Antibody side-chain swaps against a DUF1488 protein

The target is a DUF1488 domain-containing protein from Methylobacteriaceae: MSQRETFHIEILGPDDADVQTRVSVRTSDLAGARERALRLFARARVPQRGGEPAEAVRVIDGAGREVFRQSRFDRGD

The starting binder is an antibody Fv: VH: QVQLQQWGAGLLKPSETLSLTCAVYGGSFTGRILSWIRQPPGKGLEWIGEIFNFEITIYNPSLKSRVTMSVDTSKNQFSLKVSSVTAADTAVYFCARTDISNFAIDVWGKGTTVTVSS VL: QSVLTQPPSASGTPGQRVSISCSGSSSNFRRNYVWWYQQLPGTAPKLLIFRNNKRPSGVPDRFSGSKSGTSASLAISGLRSEDEADYYCAALGSNGFTEVFGTGTKVTVL

Modelled complex:
């Protein structure tokens, strides 16, 4: 039985301590959290002047575990 | 309860710069997607652009060369500038906020009518 | 240029069902969600349907949405005079990160 669970989406700079954005979403499964993470990461990768580049996105579950990650160098799968 | 209040000059001459400001009240300003949308008289909605996380700007390609958006985080405000206006820029301009959990524009300002004289 | 096409108008009498189409041809439209916004005369738009068929709190269940491939639809059952408004669909543009509104449909209650 699926339950709505809080996931934390983090847009990361050059290392994991550089959390540029942290957003919490409630959804019933990882697939929903991942979809939102990828949409935010696509925005974070649009070229900008003067900003630190977004290097990765990750999803943290309610237990504090990293359950998804994508780097800007990944093929997106 | 999130609310948006917007203001700016409503009457411009051709070649001037349109400048509008929107203040965010009653909710989180951090980590949001903030946008501007316009509507010419009797016509449909046109998305102008957005700011994500106070830094990342994304603009409608048809307007990109003339549009700048910015944020003043100390005042919880964000702004739109459109340079070199013409009569085609006459419209009602809305500021808006996108909810990140469903990516819907869930809060809209009341609109500011901007008229560019011919 | 990505365009979401809607009929310019639709009409019905009170109690009838009215449907509004929204057509998109891009691969991003086919794989992704559609949103619907209602704009009452003289007001700002408001969210009506998100993610194809979900209603936010406060939107009556006589509003429903669906999406199939290159087409999405908003249906209004039990049409009321207060439903007279402009309706816009919205979706991701063909580049995958900009937003695009549909051309808009004026619903008239006869």
């Amino acid at each position: 039985m699926s339950q709505r669970e809080t996931f934390h989406i983090e847009i990361l700079g050059p290392d994991d301590a550089d959390v540029q954005t942290r957003v919490s979403v409630r959804t019933s499964d990882l697939a929903g959290a991942r979809e939102r993470a990828l949409r935010l990461f696509a925005r974070a990768r649009v070229p900008q002047r003067g900003g630190e580049p977004a290097e990765a996105v990750r999803v943290i579950d309610g237990a504090g575990r990293e359950v998804f990650r994508q780097s800007r160098f990944d093929r997106g799968d | 309860q999130v609310q948006l209040q917007q203001w700016g000059a409503g009457l411009l001459k051709p070649s001037e710069t349109l400048s509008l400001t929107c203040a965010v009240y009653g909710g989180s300003f951090t980590g949001r997607i903030l946008s501007w949308i316009r509507q010419p008289p009797g016509k449909g909605l046109e998305w102008i652009g957005e700011i994500f996380n106070f830094e990342i700007t994304i603009y409608n390609p048809s307007l990109k060369s003339r549009v700048t958006m910015s944020v003043d985080t100390s005042k919880n405000q964000f702004s739109l500038k459109v340079s070199s206006v013409t009569a085609a820029d006459t419209a009602v301009y809305f500021c808006a906020r996108t909810d990140i959990s469903n990516f819907a524009i869930d809060v809209w300002g009341k609109g500011t009518t901007v008229t560019v004289s011919s | 240029q990505s365009v979401l096409t809607q009929p310019p108008s639709a009409s019905g009498t009170p109690g009838q069902r009215v449907s509004i189409s929204c057509s998109g041809s891009s691969s991003n439209f086919r794989r992704n969600y559609v949103w619907w916004y209602q704009q009452l005369p003289g007001t700002a738009p408001k969210l009506l349907i998100f993610r194809n068929n979900k209603r936010p709190s406060g939107v009556p269940d006589r509003f429903s949405g669906s999406k199939s491939g290159t087409s999405a639809s908003l249906a209004i059952s039990g049409l009321r005079s207060e439903d007279e408004a402009d309706y816009y669909c919205a979706a991701l543009g063909s580049n995958g990160f900009t937003e695009v509104f549909g051309t808009g449909t004026k619903v008239t209650v006869l």

Numbering runs sequentially along each chain, and binder residues are marked heavy or light. All structures and outcomes here are predictions rather than measurements, and real binding may differ.

The site centres on an arginine-rich target helix, from Glu35 to Ala44, with a neighbouring strand and loop. Heavy Phe103 lies against target Arg36, Arg39, Leu40 and Arg43. Target Arg43 also meets heavy Ile33, Phe52 and Ile58, and forms salt bridges with heavy Glu50 and light Glu99. Heavy Asn53 reaches the target strand at Thr21, while heavy Thr57 hydrogen-bonds to Gln48 in the target loop. Each round starts from the incumbent, the best design so far.

Round 1 tries heavy F54D, and predicted binding is weaker. Heavy Phe54, in CDR-H2, has no consistent contact with the target, and the variant cannot be placed reliably, so contacts do not explain the loss.

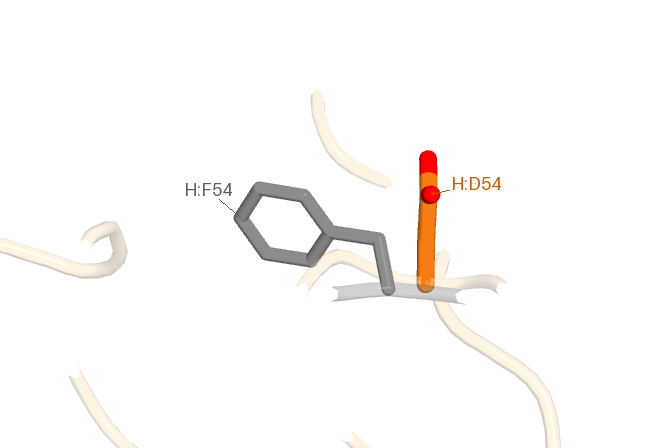
Heavy F54D is overlaid on the earlier pose, old side chain gray and new orange, with target residues, blue in close-ups, too distant to appear. Here and below, any dashes link polar atoms that lie close in one sampled model; the text goes by what most predictions agree on, which may be fewer bonds.

Round 2 combines heavy F52W + heavy F103Y + light L92Y and ranks lower. In the incumbent, both phenylalanines touch target Leu40 and Arg43, and light Leu92 rests on target Arg39. All three side chains grow, which may crowd the helix, but the variant's position is uncertain and no single swap can be blamed.

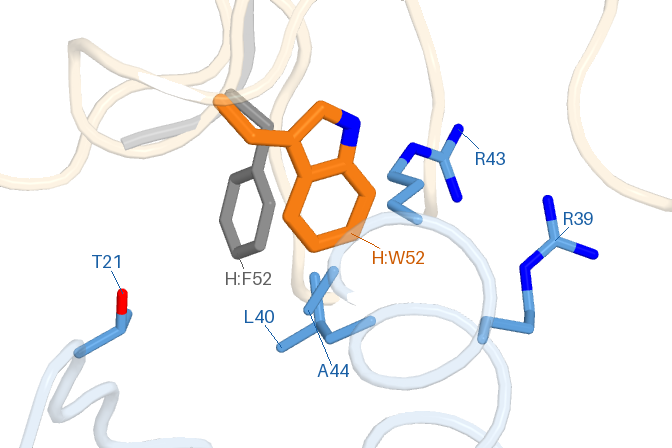
Heavy F52W is overlaid on the earlier pose near target Leu40, Arg43 and Ala44.

With heavy F103P in round 3, the modelled interface deteriorates sharply, leaving no dependable pose. Proline removes the CDR-H3 ring that covers target Leu40 and the surrounding arginines. Lost packing is a likely cause, though proline may also distort the loop.

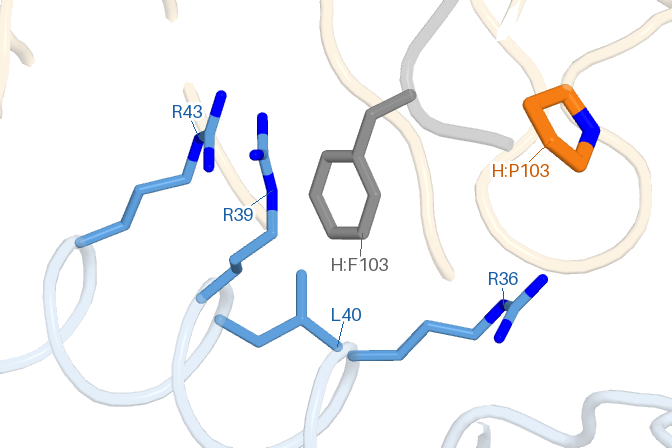
Heavy F103P is overlaid on the earlier pose among target Arg36, Arg39, Leu40 and Arg43.

Round 4, heavy I33V + heavy N53F + heavy F103S, ranks far lower. Valine and serine offer less surface to target Arg43, and phenylalanine lacks the amide of heavy Asn53, a residue that hydrogen-bonds to target Thr21 and the Gln20 backbone. Any of these could matter, as the new contacts are unresolved.

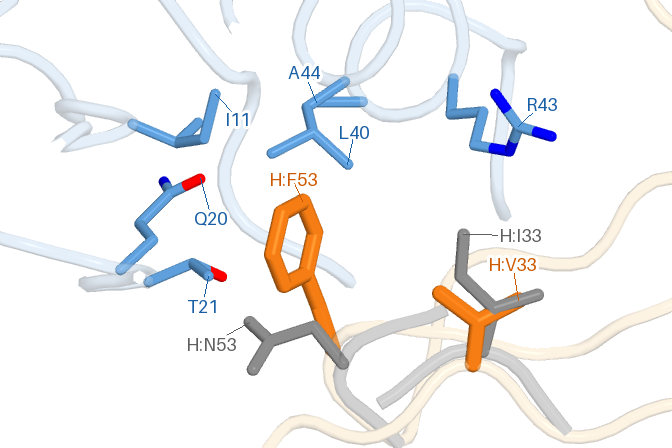
Heavy N53F and I33V are overlaid on the earlier pose near target Gln20, Thr21 and Arg43.

Round 5 makes heavy I56L + heavy I58V + heavy F103H, and predicted binding is much weaker. The isoleucines cover the target's helix end and loop, at Arg43, Ala44, Val46 and Gln48. Reshaping them while making heavy 103 smaller and more polar may loosen the fit, although no trustworthy pose confirms this.

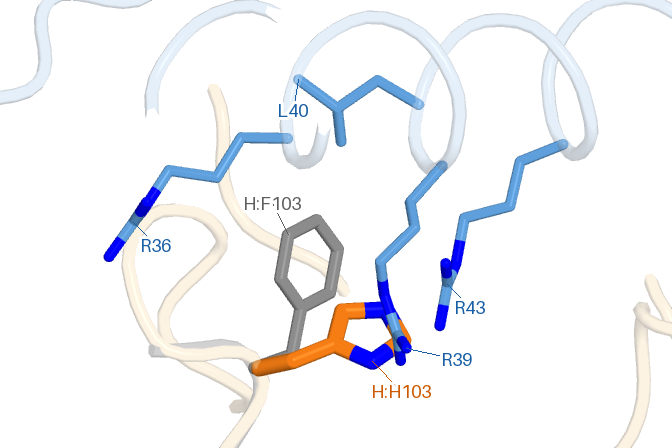
Heavy F103H is overlaid on the earlier pose beside target Arg36, Arg39, Leu40 and Arg43.

In round 6, heavy N53H + heavy I56R + light E99L ranks far lower. The swaps alter the partners of target Thr21 and Ala44 and remove an acid paired with target Arg43. The complex is too uncertain to separate these effects, and the starting design remains the incumbent.

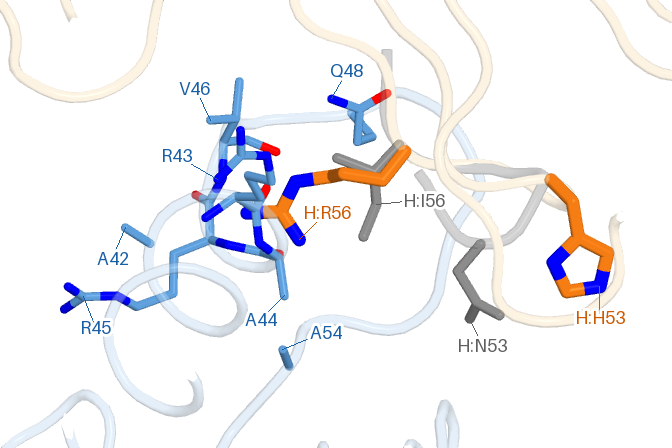
Heavy I56R and N53H are overlaid on the earlier pose with target Ala44, Val46 and Gln48.

Round 7 brings heavy I56R + heavy S101E + light N53D, and the modelled interface improves. Heavy Arg56 keeps the isoleucine's packing against target Ala44 and Gln48, adding hydrogen bonds to target Gln20 and the backbone of Ala44 and Glu52. Arginine suits such a spot because its long stem can pack while its tip donates to carbonyls. Heavy Glu101 retains the serine's backbone hydrogen bond to target Arg36, and now contacts target Val25, bonds to the Arg26 backbone and pairs with Arg4. Light 53 makes no lasting contact in either form.

All three swaps carry forward and share the credit. Since heavy I56R also appears in round 6, its companions there probably account for that loss.

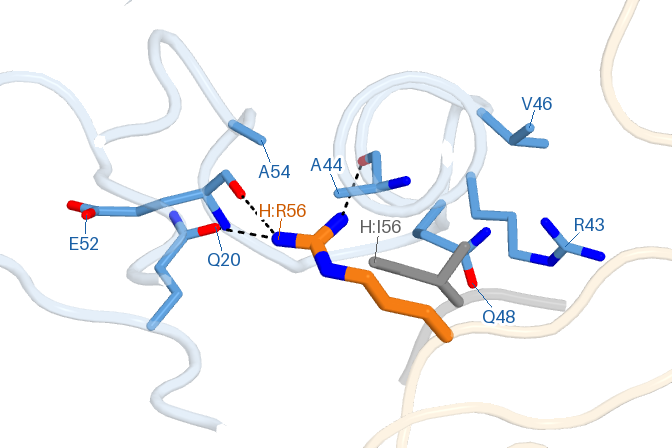
Heavy I56R is shown with target Gln20, Ala44, Gln48 and Glu52.

Round 8 tests light R31S, and predicted binding is about unchanged. Neither side chain at this CDR-L1 position engages the target. Elsewhere, heavy Glu101 gains packing against target Arg26, while light Glu99 loses its salt bridge to target Arg43. The incumbent stays.

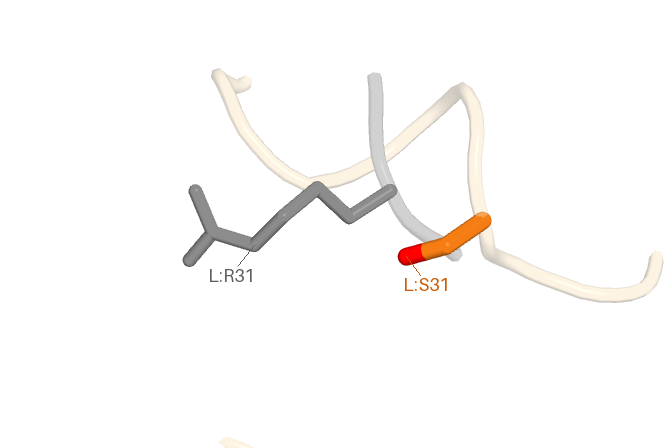
Light R31S is shown with no target residue near enough to draw.

With heavy T57A + light R51D + light F97L in round 9, the modelled interface deteriorates greatly. The original residues respectively hydrogen-bond to target Gln48, pair with target Glu35 and cover target Val46. The variant has no reliable placement, but a missing hydroxyl, an acid facing an acid and a lost ring are all plausible costs.

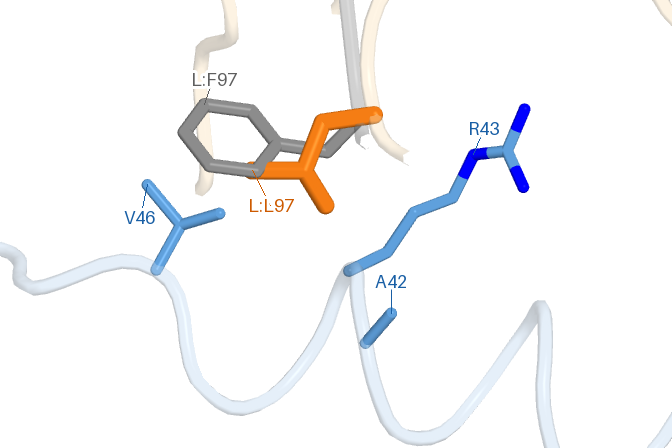
Light F97L is shown beside target Ala42, Arg43 and Val46.

Round 10, light K54Q + light L92T + light G96L, gives stronger predicted binding. In CDR-L3, light Leu92 only grazes target Arg39 in the incumbent, whereas threonine hydrogen-bonds to it. Where glycine has no persistent contact, light Leu96 settles against target Leu38 and Ala42, a nonpolar patch, and its backbone bonds to target Arg43. Light Gln54 just brushes target Arg4.

The heavy chain adjusts too. Heavy Phe52 gains packing with target Arg43, heavy Asn102 bonds to target Arg36, and heavy Arg56 trades its bond to target Gln20 for one to the Val46 backbone. Heavy Phe52 and Asn53 stop packing against target Thr21. Fuller coverage of the helix may explain the gain, and all three swaps are kept.

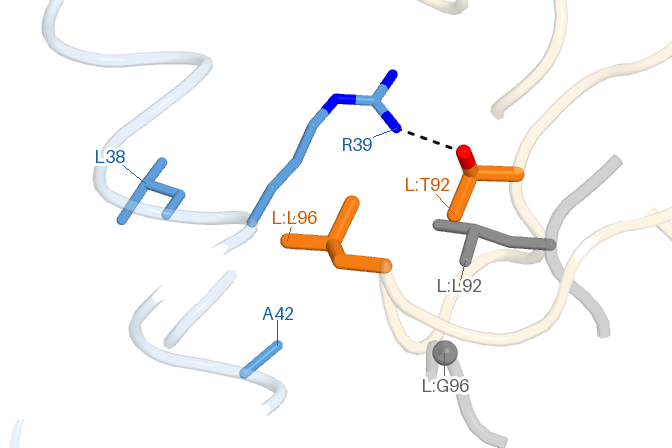
Light G96L and L92T are shown with target Leu38, Arg39 and Ala42.

Round 11 applies heavy F54D to this new incumbent, and it ranks far lower. Again the phenylalanine has no stable target contact and the variant's pose is unclear. The repeated loss suggests an indirect role, perhaps in shaping CDR-H2.

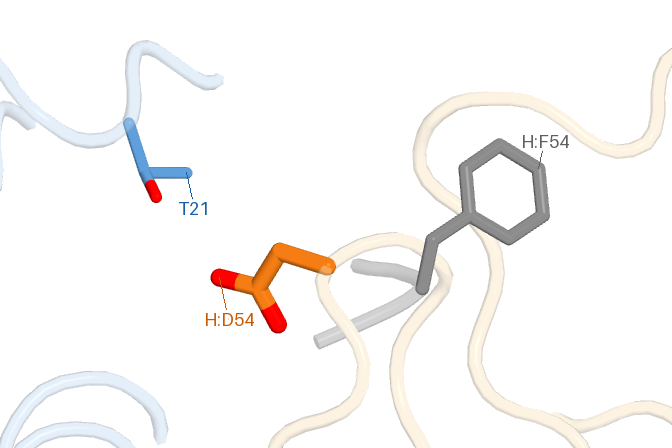
Heavy F54D is overlaid on the earlier pose near target Thr21.

Round 12 makes heavy I33W + heavy R56T + light T92Y, and predicted binding is much weaker. No credible pose emerges. Threonine is probably too short to reach the target backbone as heavy Arg56 does, while the large rings may not fit where heavy Ile33 meets target Arg43 and light Thr92 bonds to target Arg39.

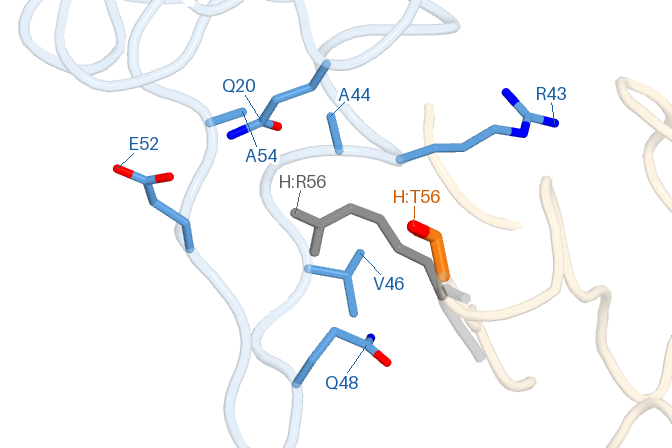
Heavy R56T is overlaid on the earlier pose near target Ala44, Val46, Gln48 and Glu52.

In round 13, heavy F52M + heavy R56E + heavy F103D ranks far lower, and the antibody sits differently. Heavy 52 moves from target Leu40 and Arg43 to Glu35 and Arg36. Heavy Glu56 leaves the target loop to pair with target Arg36, and heavy Asp103 forms salt bridges with target Arg39 and Arg43. Matching charges apparently does not replace the original packing and backbone bonds.

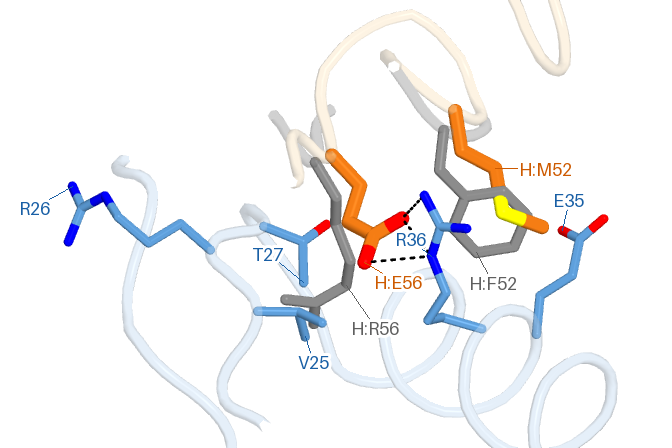
Heavy R56E and F52M are shown near target Val25, Thr27, Glu35 and Arg36, with the old binder overlaid on the new pose.

Round 14 tries heavy N53Y, and the modelled interface deteriorates. Tyrosine lies against target Thr21 and Val23 but gives up the asparagine's hydrogen bond to Thr21, and light Leu96 loses touch with target Leu38. The small polar residue seems more useful here than added bulk.

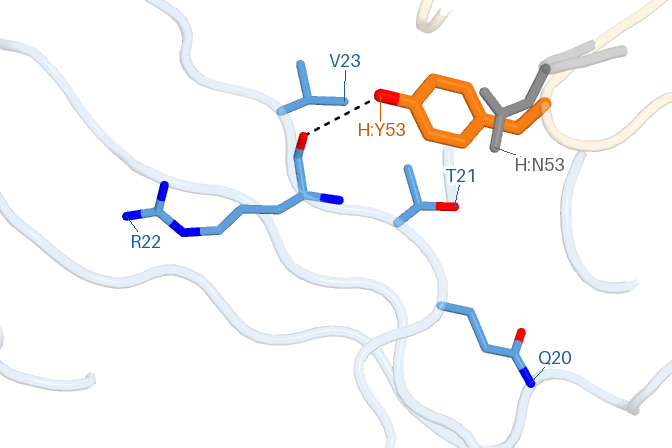
Heavy N53Y is shown beside target Gln20, Thr21, Arg22 and Val23.

After heavy E101Y + light N95M + light L96E in round 15, predicted binding is much weaker. Heavy Glu101 bonds to the target Arg26 backbone, light Asn95 skims target Ala42, and light Leu96 covers the nonpolar patch. Their replacements cannot be located with confidence, but losing that bond or putting charge on the patch could be costly.

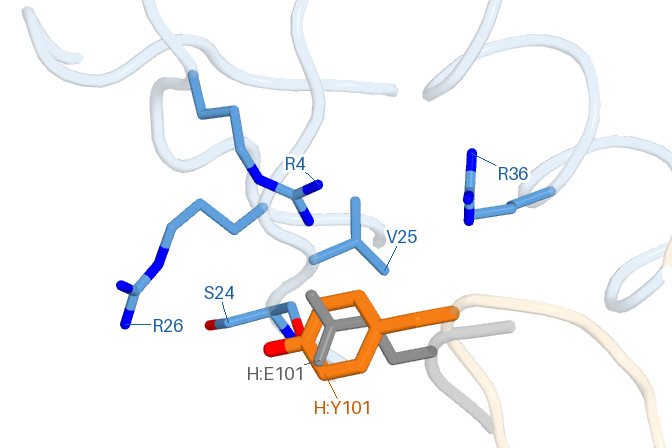
Heavy E101Y is shown with target Arg4, Val25, Arg26 and Arg36.

Round 16 repeats light R31S, now on the round 10 incumbent, and it ranks higher and is kept. The position still has no regular partner on the target, though heavy Arg32 gains a hydrogen bond to the target Arg22 backbone. Local contacts do not explain the difference from round 8, so the effect appears indirect and dependent on the surrounding sequence.

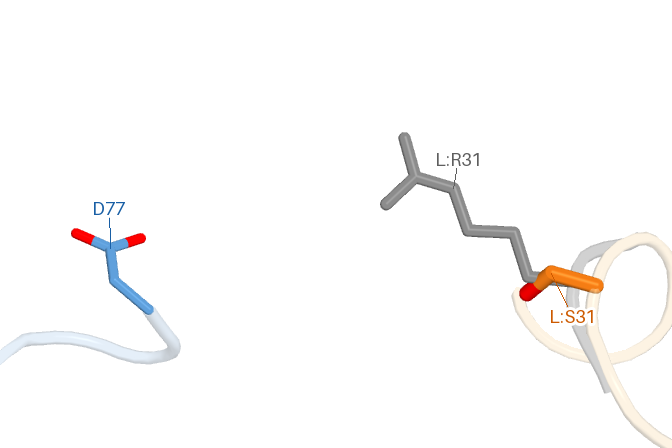
Light R31S is shown with target Asp77.

The best design overall carries heavy I56R + S101E and light R31S + N53D + K54Q + L92T + G96L. It ranks far higher than the start, with moderate confidence in its modelled interface.

Its sequence is: VH: QVQLQQWGAGLLKPSETLSLTCAVYGGSFTGRILSWIRQPPGKGLEWIGEIFNFERTIYNPSLKSRVTMSVDTSKNQFSLKVSSVTAADTAVYFCARTDIENFAIDVWGKGTTVTVSS VL: QSVLTQPPSASGTPGQRVSISCSGSSSNFRSNYVWWYQQLPGTAPKLLIFRNDQRPSGVPDRFSGSKSGTSASLAISGLRSEDEADYYCAATGSNLFTEVFGTGTKVTVL

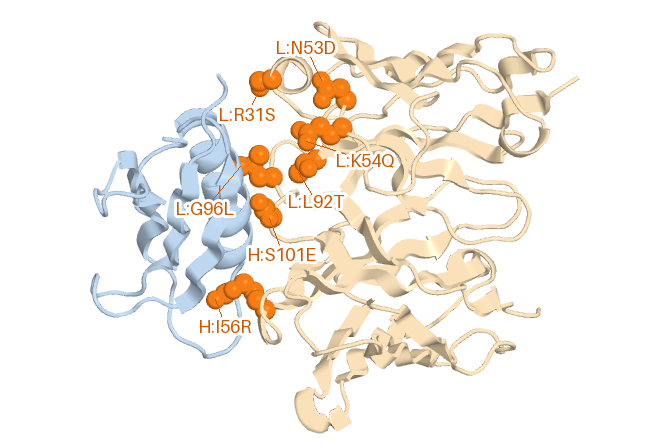
The whole complex shows the target in pale blue and the binder in pale orange, with side chains changed from the start as orange spheres.

Against this target, the predictions favor a nonpolar core on the helix despite its many arginines: phenylalanines at heavy 52 and 103 and isoleucines at heavy 33, 58 and 100, with heavy Glu50 pairing with target Arg43. Around that core they favor hydrogen bonds, from heavy Asn53 to target Thr21, heavy Thr57 to target Gln48, light Thr92 to target Arg39, and the long heavy Arg56 and Glu101 to the target backbone. Hydrophobic light Leu96 and Phe97 extend the coverage to target Leu38, Ala42 and Val46. Most of these preferences rest on contacts and grouped swaps.

Single swaps argue against proline at heavy 103, tyrosine at heavy 53 and aspartate at heavy 54. More tentatively, the predictions disfavor enlarging the core residues, placing charge on the nonpolar patch, and trading packing for acids simply because the target site is basic.